Target (a nucleic acid-binding protein): MSDLKVVSNAGPLISLSSINQLNLLKLLFGTVFIPQAVYREVVILGDNRPGQTEVLKADWIRQLNVGSTAMSRLMLDKLDEGESESIVLASDLNADYIILDEKLARRKAKRIGLSVVGTLGIFLMAKKADHIQDVASLLADLEKTPFRMDNRIRLKILEKAGE

Starting nanobody (VHH): QVQLQESGGGLVQAGGSLRLSCAASGRIDNINEMGWYRQAPGKERELVATIGSDGHTDYADSVRGRFTIARDNAKNTVYLQMNSLNPEDTAVYYCNADELDLKRFVYADYWGQGTQVTVSS

Here is the predicted structure of the unmutated complex.
Amino acid sequence: MSDLKVVSNAGPLISLSSINQLNLLKLLFGTVFIPQAVYREVVILGDNRPGQTEVLKADWIRQLNVGSTAMSRLMLDKLDEGESESIVLASDLNADYIILDEKLARRKAKRIGLSVVGTLGIFLMAKKADHIQDVASLLADLEKTPFRMDNRIRLKILEKAGE
Amino acid sequence: QVQLQESGGGLVQAGGSLRLSCAASGRIDNINEMGWYRQAPGKERELVATIGSDGHTDYADSVRGRFTIARDNAKNTVYLQMNSLNPEDTAVYYCNADELDLKRFVYADYWGQGTQVTVSS
Repeated sequence: MSDLKVVSNAGPLISLSSINQLNLLKLLFGTVFIPQAVYREVVILGDNRPGQTEVLKADWIRQLNVGSTAMSRLMLDKLDEGESESIVLASDLNADYIILDEKLARRKAKRIGLSVVGTLGIFLMAKKADHIQDVASLLADLEKTPFRMDNRIRLKILEKAGE
Repeated sequence: QVQLQESGGGLVQAGGSLRLSCAASGRIDNINEMGWYRQAPGKERELVATIGSDGHTDYADSVRGRFTIARDNAKNTVYLQMNSLNPEDTAVYYCNADELDLKRFVYADYWGQGTQVTVSS
């Protein structure tokens, strides 16, 4: 079986690091790729915020440079650099997943055929793979961070998780 | 398998108003967000307005203050009230629904076929 090719934006790395669950990405995907703009945002400019130390120390998170072709035109839309580079990188790699939580970035990734997973989807994948047993407690931890989810979606996640 | 059906488009004079409707049917339990996009000839499809299941709304700057998005959760229908229309608002308007696919754990988009709005000067 070939290894999965997974690209992540900064937001999911920060959110998972904030609840001490960044390792779920290693357990689910093995290696995760990030573009230079994401590394810069989380590690170089991290200023001791969640994700800085965790990503720096994660040897399974690999930085790759994006191609500098016409695909960089995605940066002309209302996306930030990390989002634009993540989408370009995922396209260049024919990635199995791109990890994104932001609405506009998510929509643009789907328009070019990428499979988009969010932080909440990561919890469900991890539960199904028996890497975690208690999605409810992870959602409670996530609610203490700036991550936003509405209550209807929270209840649907718990129902799918069997909790 | 979400189906979206738009209605309410048409021809209107500048300064006028239209109300678009989008009814969602099929497997709609996991719809996270609905909204409207538009595409003018020769341009890329652009966001107009979105509304989440929690009622939170976002608007493009070009329509803020003139357009209002509303959601009737009981009918799974989203409305776009468009006031003070100008010729630059001429486009095909598409309804969109965003779903967290709980079987595949990925986000999926669904789109309507679009409804034409033409604003004459």

The target site included helical residues such as K103, R106, R107, K110, G121, L124, R152, I153, K156, I157 and K160, alongside strand residues Y97 and V116. Numbering is sequential along each chain, rather than by an antibody scheme. All structures and binding outcomes here came from computation, not experiment. Each variant was compared with the baseline, the best design up to that point.

## Variant 1: N32I and D98Y

The first edits were N32I in CDR1 and D98Y in CDR3. The starting nanobody had no reliable pose, so neither old residue had assignable contacts.

The pair was predicted to be deleterious. Its pose was also uncertain, leaving no structural explanation.

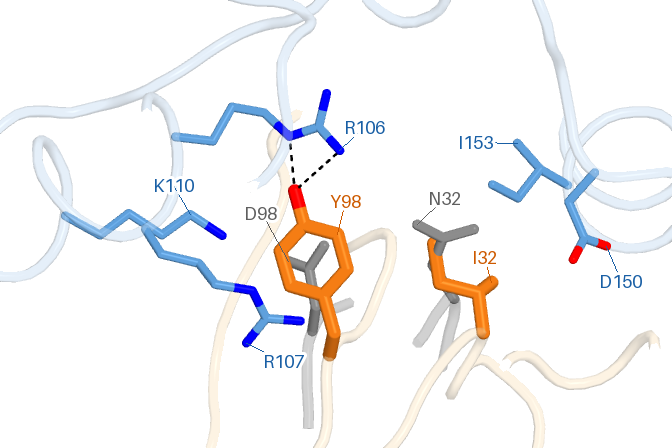
N32I and D98Y near target R106, R107, K110, D150 and I153, with old side chains gray, new ones orange and target residues blue. Throughout, dashed lines are the polar contacts of just the one model drawn; the text counts only contacts that most of the models share.

## Variant 2: V106I and Y107K

V106I and Y107K altered neighboring CDR3 residues, again with no known partners.

Predicted binding was reduced. No dependable pose emerged to show why, and the starting design remained the baseline.

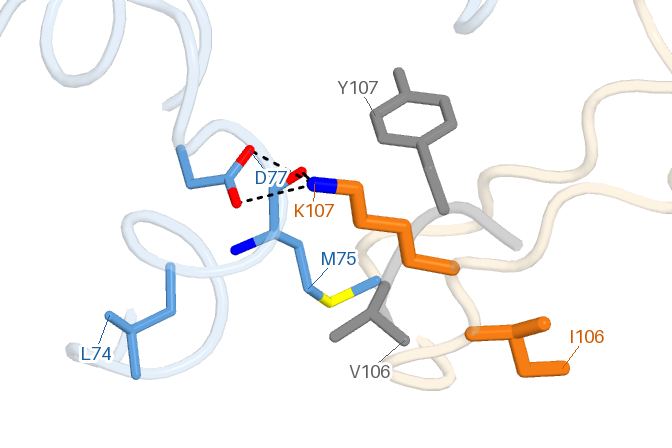
V106I and Y107K near target L74, M75 and D77, with the old binder laid onto the new pose.

## Variant 3: D98E and K103E

In the still unplaced CDR3, D98E lengthened an acidic side chain and K103E reversed a charge.

Predicted binding improved greatly, and this became the baseline. A credible pose appeared: binder E98 rested against target R106 and formed salt bridges with R106 and K110, while binder E103 paired with target K160. Charge complementarity with this basic surface probably helped, though neither edit was tested alone.

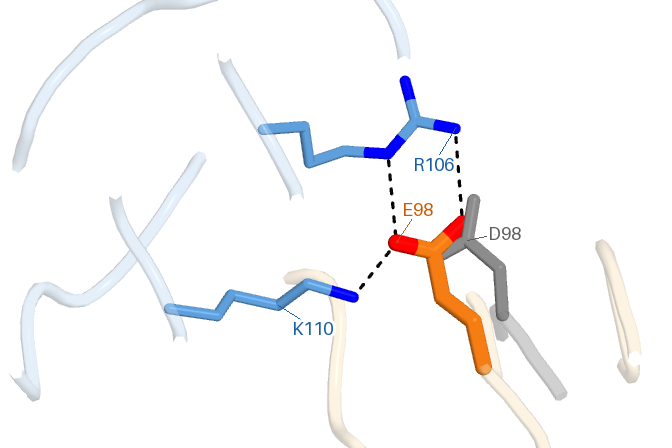
D98E beside target R106 and K110.

## Variant 4: N32D and Y107Q

N32D changed a residue that grazed target R106 and I153. Y107Q replaced a ring lying against target R106 and V116, at a position that also made a backbone-to-backbone hydrogen bond with V116.

The combination was predicted to be severely damaging, and the pose became unreliable. Glutamine can make the same backbone bond, so the ring may have been holding the loop in place, although N32D could share the blame.

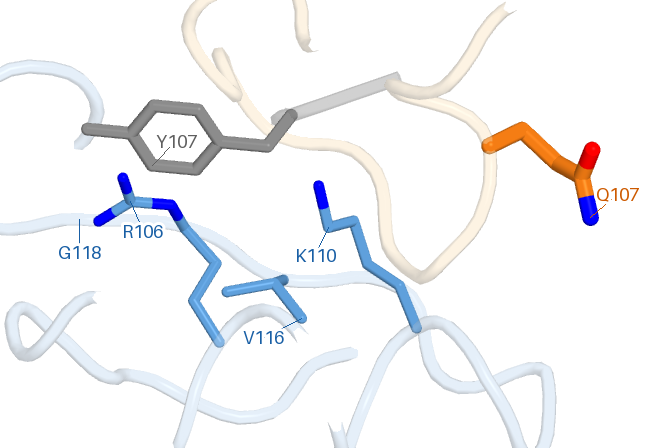
Y107Q near target R106, K110, V116 and G118, with the variant laid onto the earlier pose.

## Variant 5: D58E and L100F

D58E extended a CDR2 residue that only brushed target R107. L100F enlarged a CDR3 residue in slight contact with target I153 and I157.

These edits were predicted to be beneficial and were kept. E58 reached R107 to form a salt bridge, and F100 settled against target G121, L124 and I157. Longer reach and fuller nonpolar packing apparently outweighed two costs: binder D54 approached the like-charged target D150, and binder L102 left target K156.

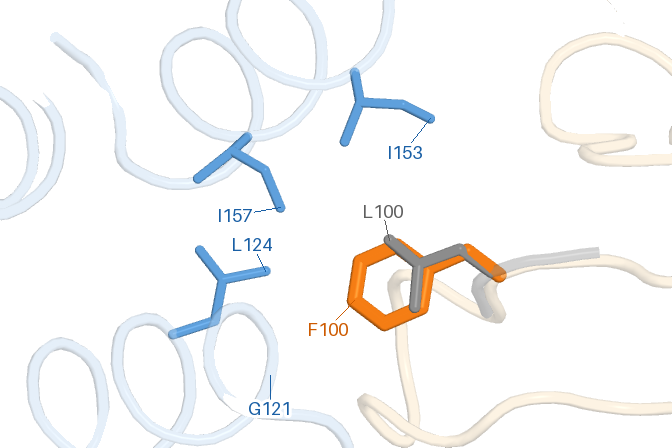
L100F among target G121, L124, I153 and I157.

## Variant 6: N30T and S53Y

Before the edits N30T and S53Y, binder N30 lightly touched target K156, and S53 in CDR2 shared a backbone hydrogen bond with target R152.

Predicted binding was improved, so both entered the baseline. T30 packed against K156 and Y53 against R152. Binder D29 gained packing and a salt bridge with K156, L102 returned to that lysine, and the D54 repulsion disappeared. These gains plausibly offset lost packing of binder E98 on target R106 and binder Y107 on target V116.

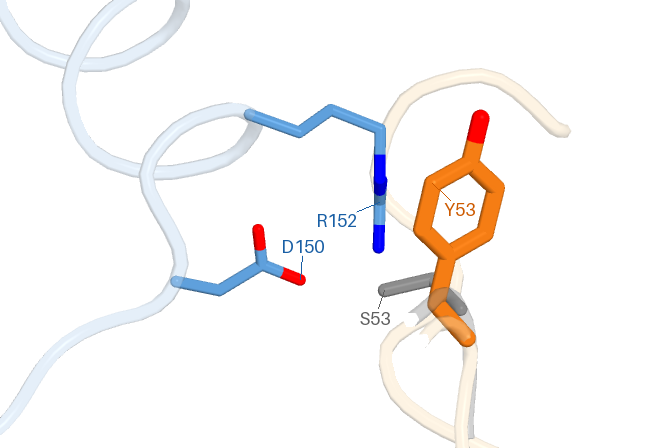
S53Y near target D150 and R152.

## Variant 7: T30D and Y53G

T30D and Y53G revisited those positions, which leaned on target K156 and R152 respectively.

The model predicted a deleterious effect. D30 formed a salt bridge with K156, but binder D29 lost its hold on both K156 and R152, and G53 scarcely reached R152. The new bridge seemingly just replaced an existing one, while the ring's packing was lost.

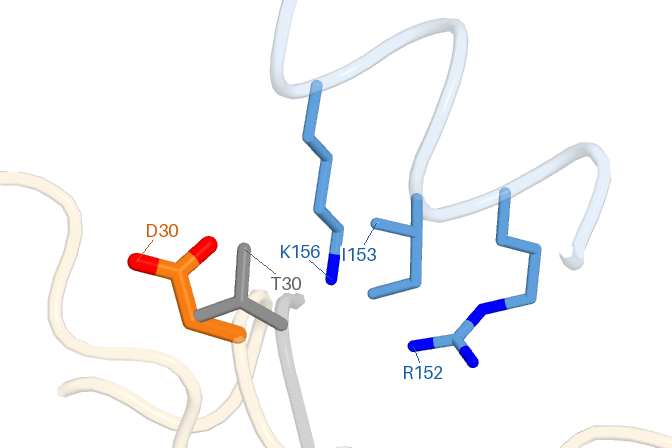
T30D near target R152, I153 and K156.

## Variant 8: G52E and V106L

G52E added a side chain in CDR2 where there had been no steady contact. V106L enlarged a residue resting on target Y97 and V116.

The pair was predicted to be neutral, and the baseline stood. Binder E52 and E58 both formed salt bridges with target K103, while L106 kept Y97 and traded V116 for V117. Exposed salt bridges may have gained little once the cost of shedding water was paid.

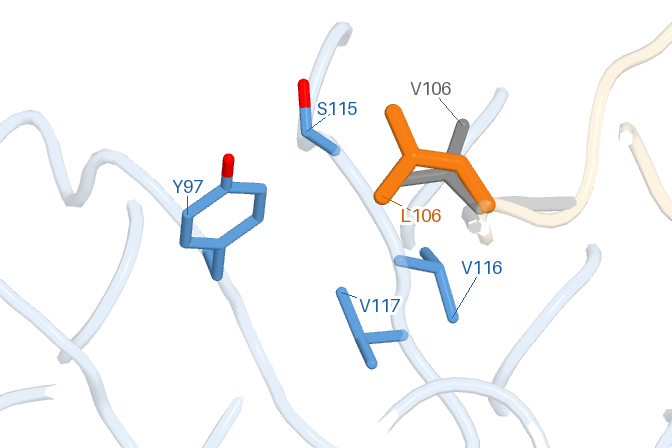
V106L against target Y97, S115, V116 and V117.

## Variant 9: N32L and E33D

In CDR1, N32L replaced a residue skimming target R106 and R152. E33D shortened one that packed on target K103 and formed salt bridges with it and R107.

This variant was predicted to be advantageous and became the baseline. L32 packed against target I153. D33 retained its K103 contacts but released R107, which also lost a hydrogen bond from binder T50. The new hydrophobic contact was a plausible source of the gain, but it was not isolated.

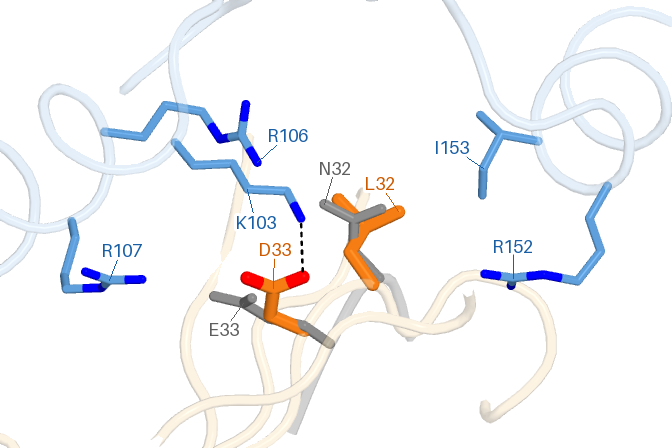
N32L and E33D near target K103, R106, R107, R152 and I153.

## Variant 10: D29R and F100Y

D29R reversed the charge of a residue that paired with target K156 and made a backbone hydrogen bond to R152. F100Y added a hydroxyl to the ring nestled among target L120, G121, L124, I153 and I157.

Predicted binding fell sharply. R29 hardly met K156, and Y100 exchanged its packing for a hydrogen bond to the G121 backbone. Binder T30 and F105 also slipped off K156 and G121 respectively. Charge repulsion and a polar group in a greasy patch were both likely liabilities.

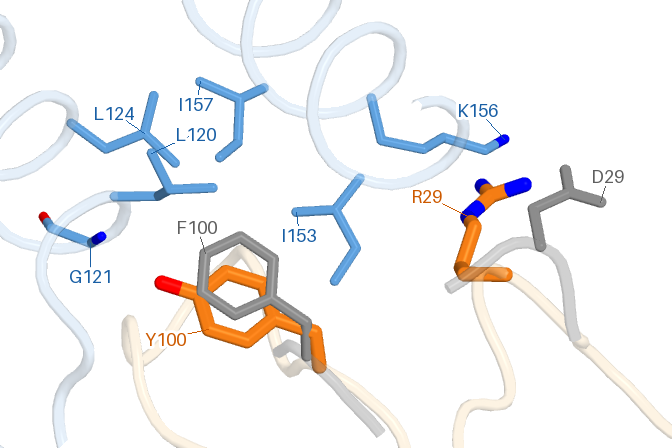
D29R and F100Y near target L120, G121, L124, I153, K156 and I157.

## Variant 11: A108G and D109S

A108G and D109S trimmed CDR3 near target K110, which A108 grazed and D109 held through packing and a salt bridge.

Together they were predicted to be damaging. S109 still lay against K110, but the lysine lost its bridges to both binder residues 109 and 98. Binder D33 and E98 paired with target R107 instead, evidently without compensating. Glycine may also have loosened the loop.

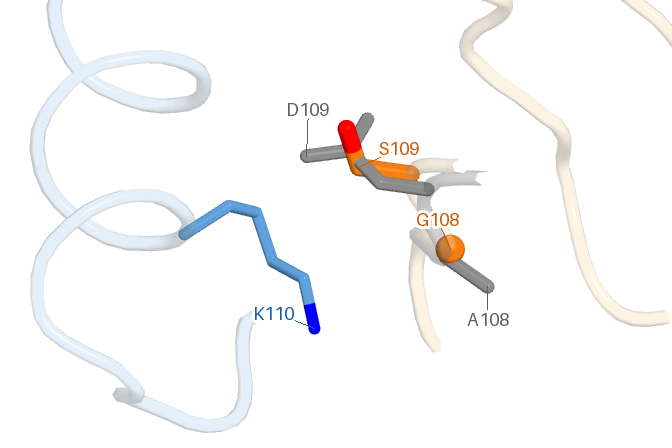
A108G and D109S beside target K110.

## Variant 12: L32I and E98P

L32I reshaped the residue on target I153, and E98P replaced the acid bridging target R106 and K110.

The predicted effect was strongly deleterious. I32 spread across target D150, R152 and I153, but P98 made only faint contact with K110. Binder D33 and F100 also lost some packing. The missing salt bridges, perhaps with proline's backbone constraint, offered the likeliest explanation.

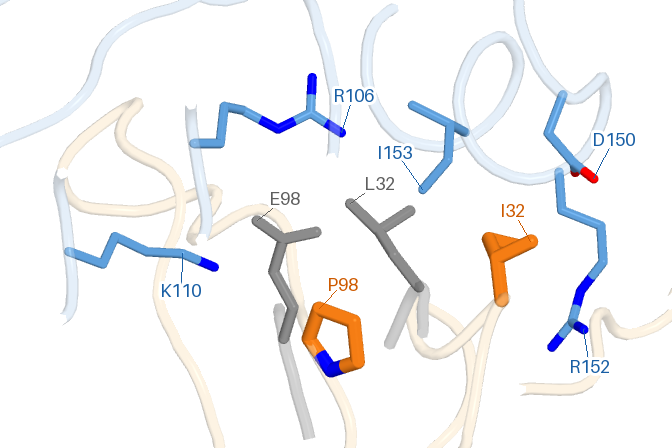
L32I and E98P near target R106, K110, D150, R152 and I153.

## Variant 13: Y53H and A108M

Y53H swapped the ring lying on target R152, while A108M lengthened a residue at the fringe of target K110.

Predicted binding was essentially unchanged, and neither edit was kept. H53 preserved the packing and added a hydrogen bond to R152, whereas M108 remained peripheral. Either ring seemed able to serve at position 53.

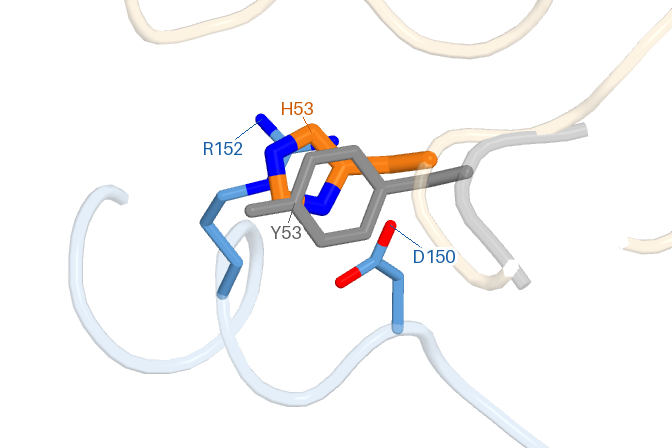
Y53H near target D150 and R152.

## Variant 14: E98R and Y107G

E98R put a positive charge where the binder paired with target R106 and K110. Y107G removed the ring then resting on target R106 and V116.

Predicted binding was drastically reduced, with no trustworthy pose remaining. Repulsion from the basic helix and loss of aromatic support could each have contributed.

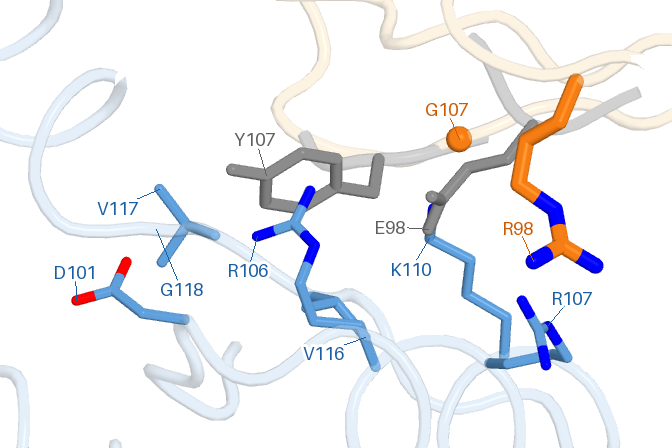
E98R and Y107G near target R106, R107, K110, V116 and G118.

## Variant 15: L32F and E103D

L32F enlarged the side chain on target I153, and E103D shortened the binder acid paired with target K160.

These edits were predicted to be deleterious. Both interactions survived, so the contacts did not explain the decline.

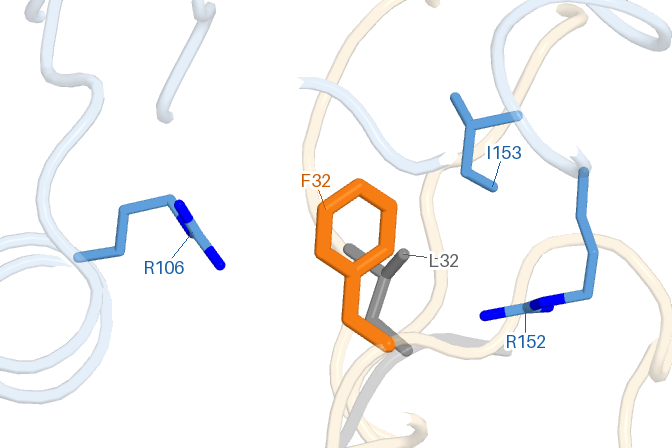
L32F near target R106, R152 and I153.

## Variant 16: G52Y and F100I

G52Y placed a ring at a position without steady contacts. F100I replaced the ring spanning target L120, G121, L124, I153 and I157.

Predicted binding dropped. Y52 packed on target K103, and binder Y37 and L47 reached target R107, but I100 retained only I153, which binder T30 left. Isoleucine probably underfilled the hydrophobic patch.

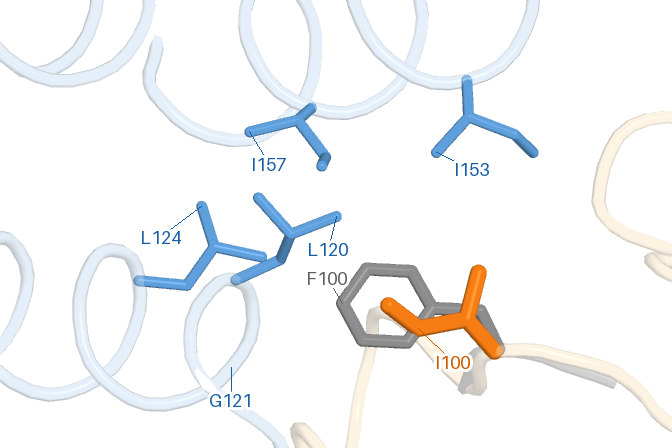
F100I among target L120, G121, L124, I153 and I157.

## The final design and the target's preferences

Variant 9 was the best overall, carrying N30T, N32L, E33D, S53Y, D58E, D98E, L100F and K103E. It had a confident pose and far better predicted binding than the start.

Final sequence: QVQLQESGGGLVQAGGSLRLSCAASGRIDTILDMGWYRQAPGKERELVATIGYDGHTEYADSVRGRFTIARDNAKNTVYLQMNSLNPEDTAVYYCNAEEFDLERFVYADYWGQGTQVTVSS

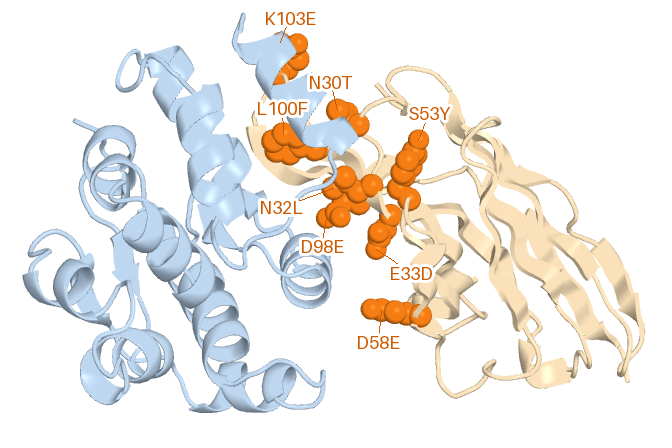
The final complex, with the target pale blue, the binder pale orange and the changed side chains as orange spheres.

Because edits came in pairs, preferences at single positions remain inferences. The predictions favored acids facing the target's basic residues: binder D29 at K156, D33 at K103, E58 at R107, E98 at R106 and K110, E103 at K160, and D109 at K110.

They also favored close nonpolar packing. Binder F100 filled the patch around target G121, L124 and I157, with F105 alongside reaching M125 and K128. Binder L32 covered target I153, T30 and L102 lay against K156, and V106 and Y107 met the strand at V116. A ring at binder position 53, tyrosine or histidine, suited target R152.

The predictions argued against positive charge at binder positions 29 and 98, removing the acid at 98 or 109, losing the ring at 53 or 107, and a smaller or more polar side chain at 100. Extra contacts at position 52 brought no net predicted gain in the pairs tried.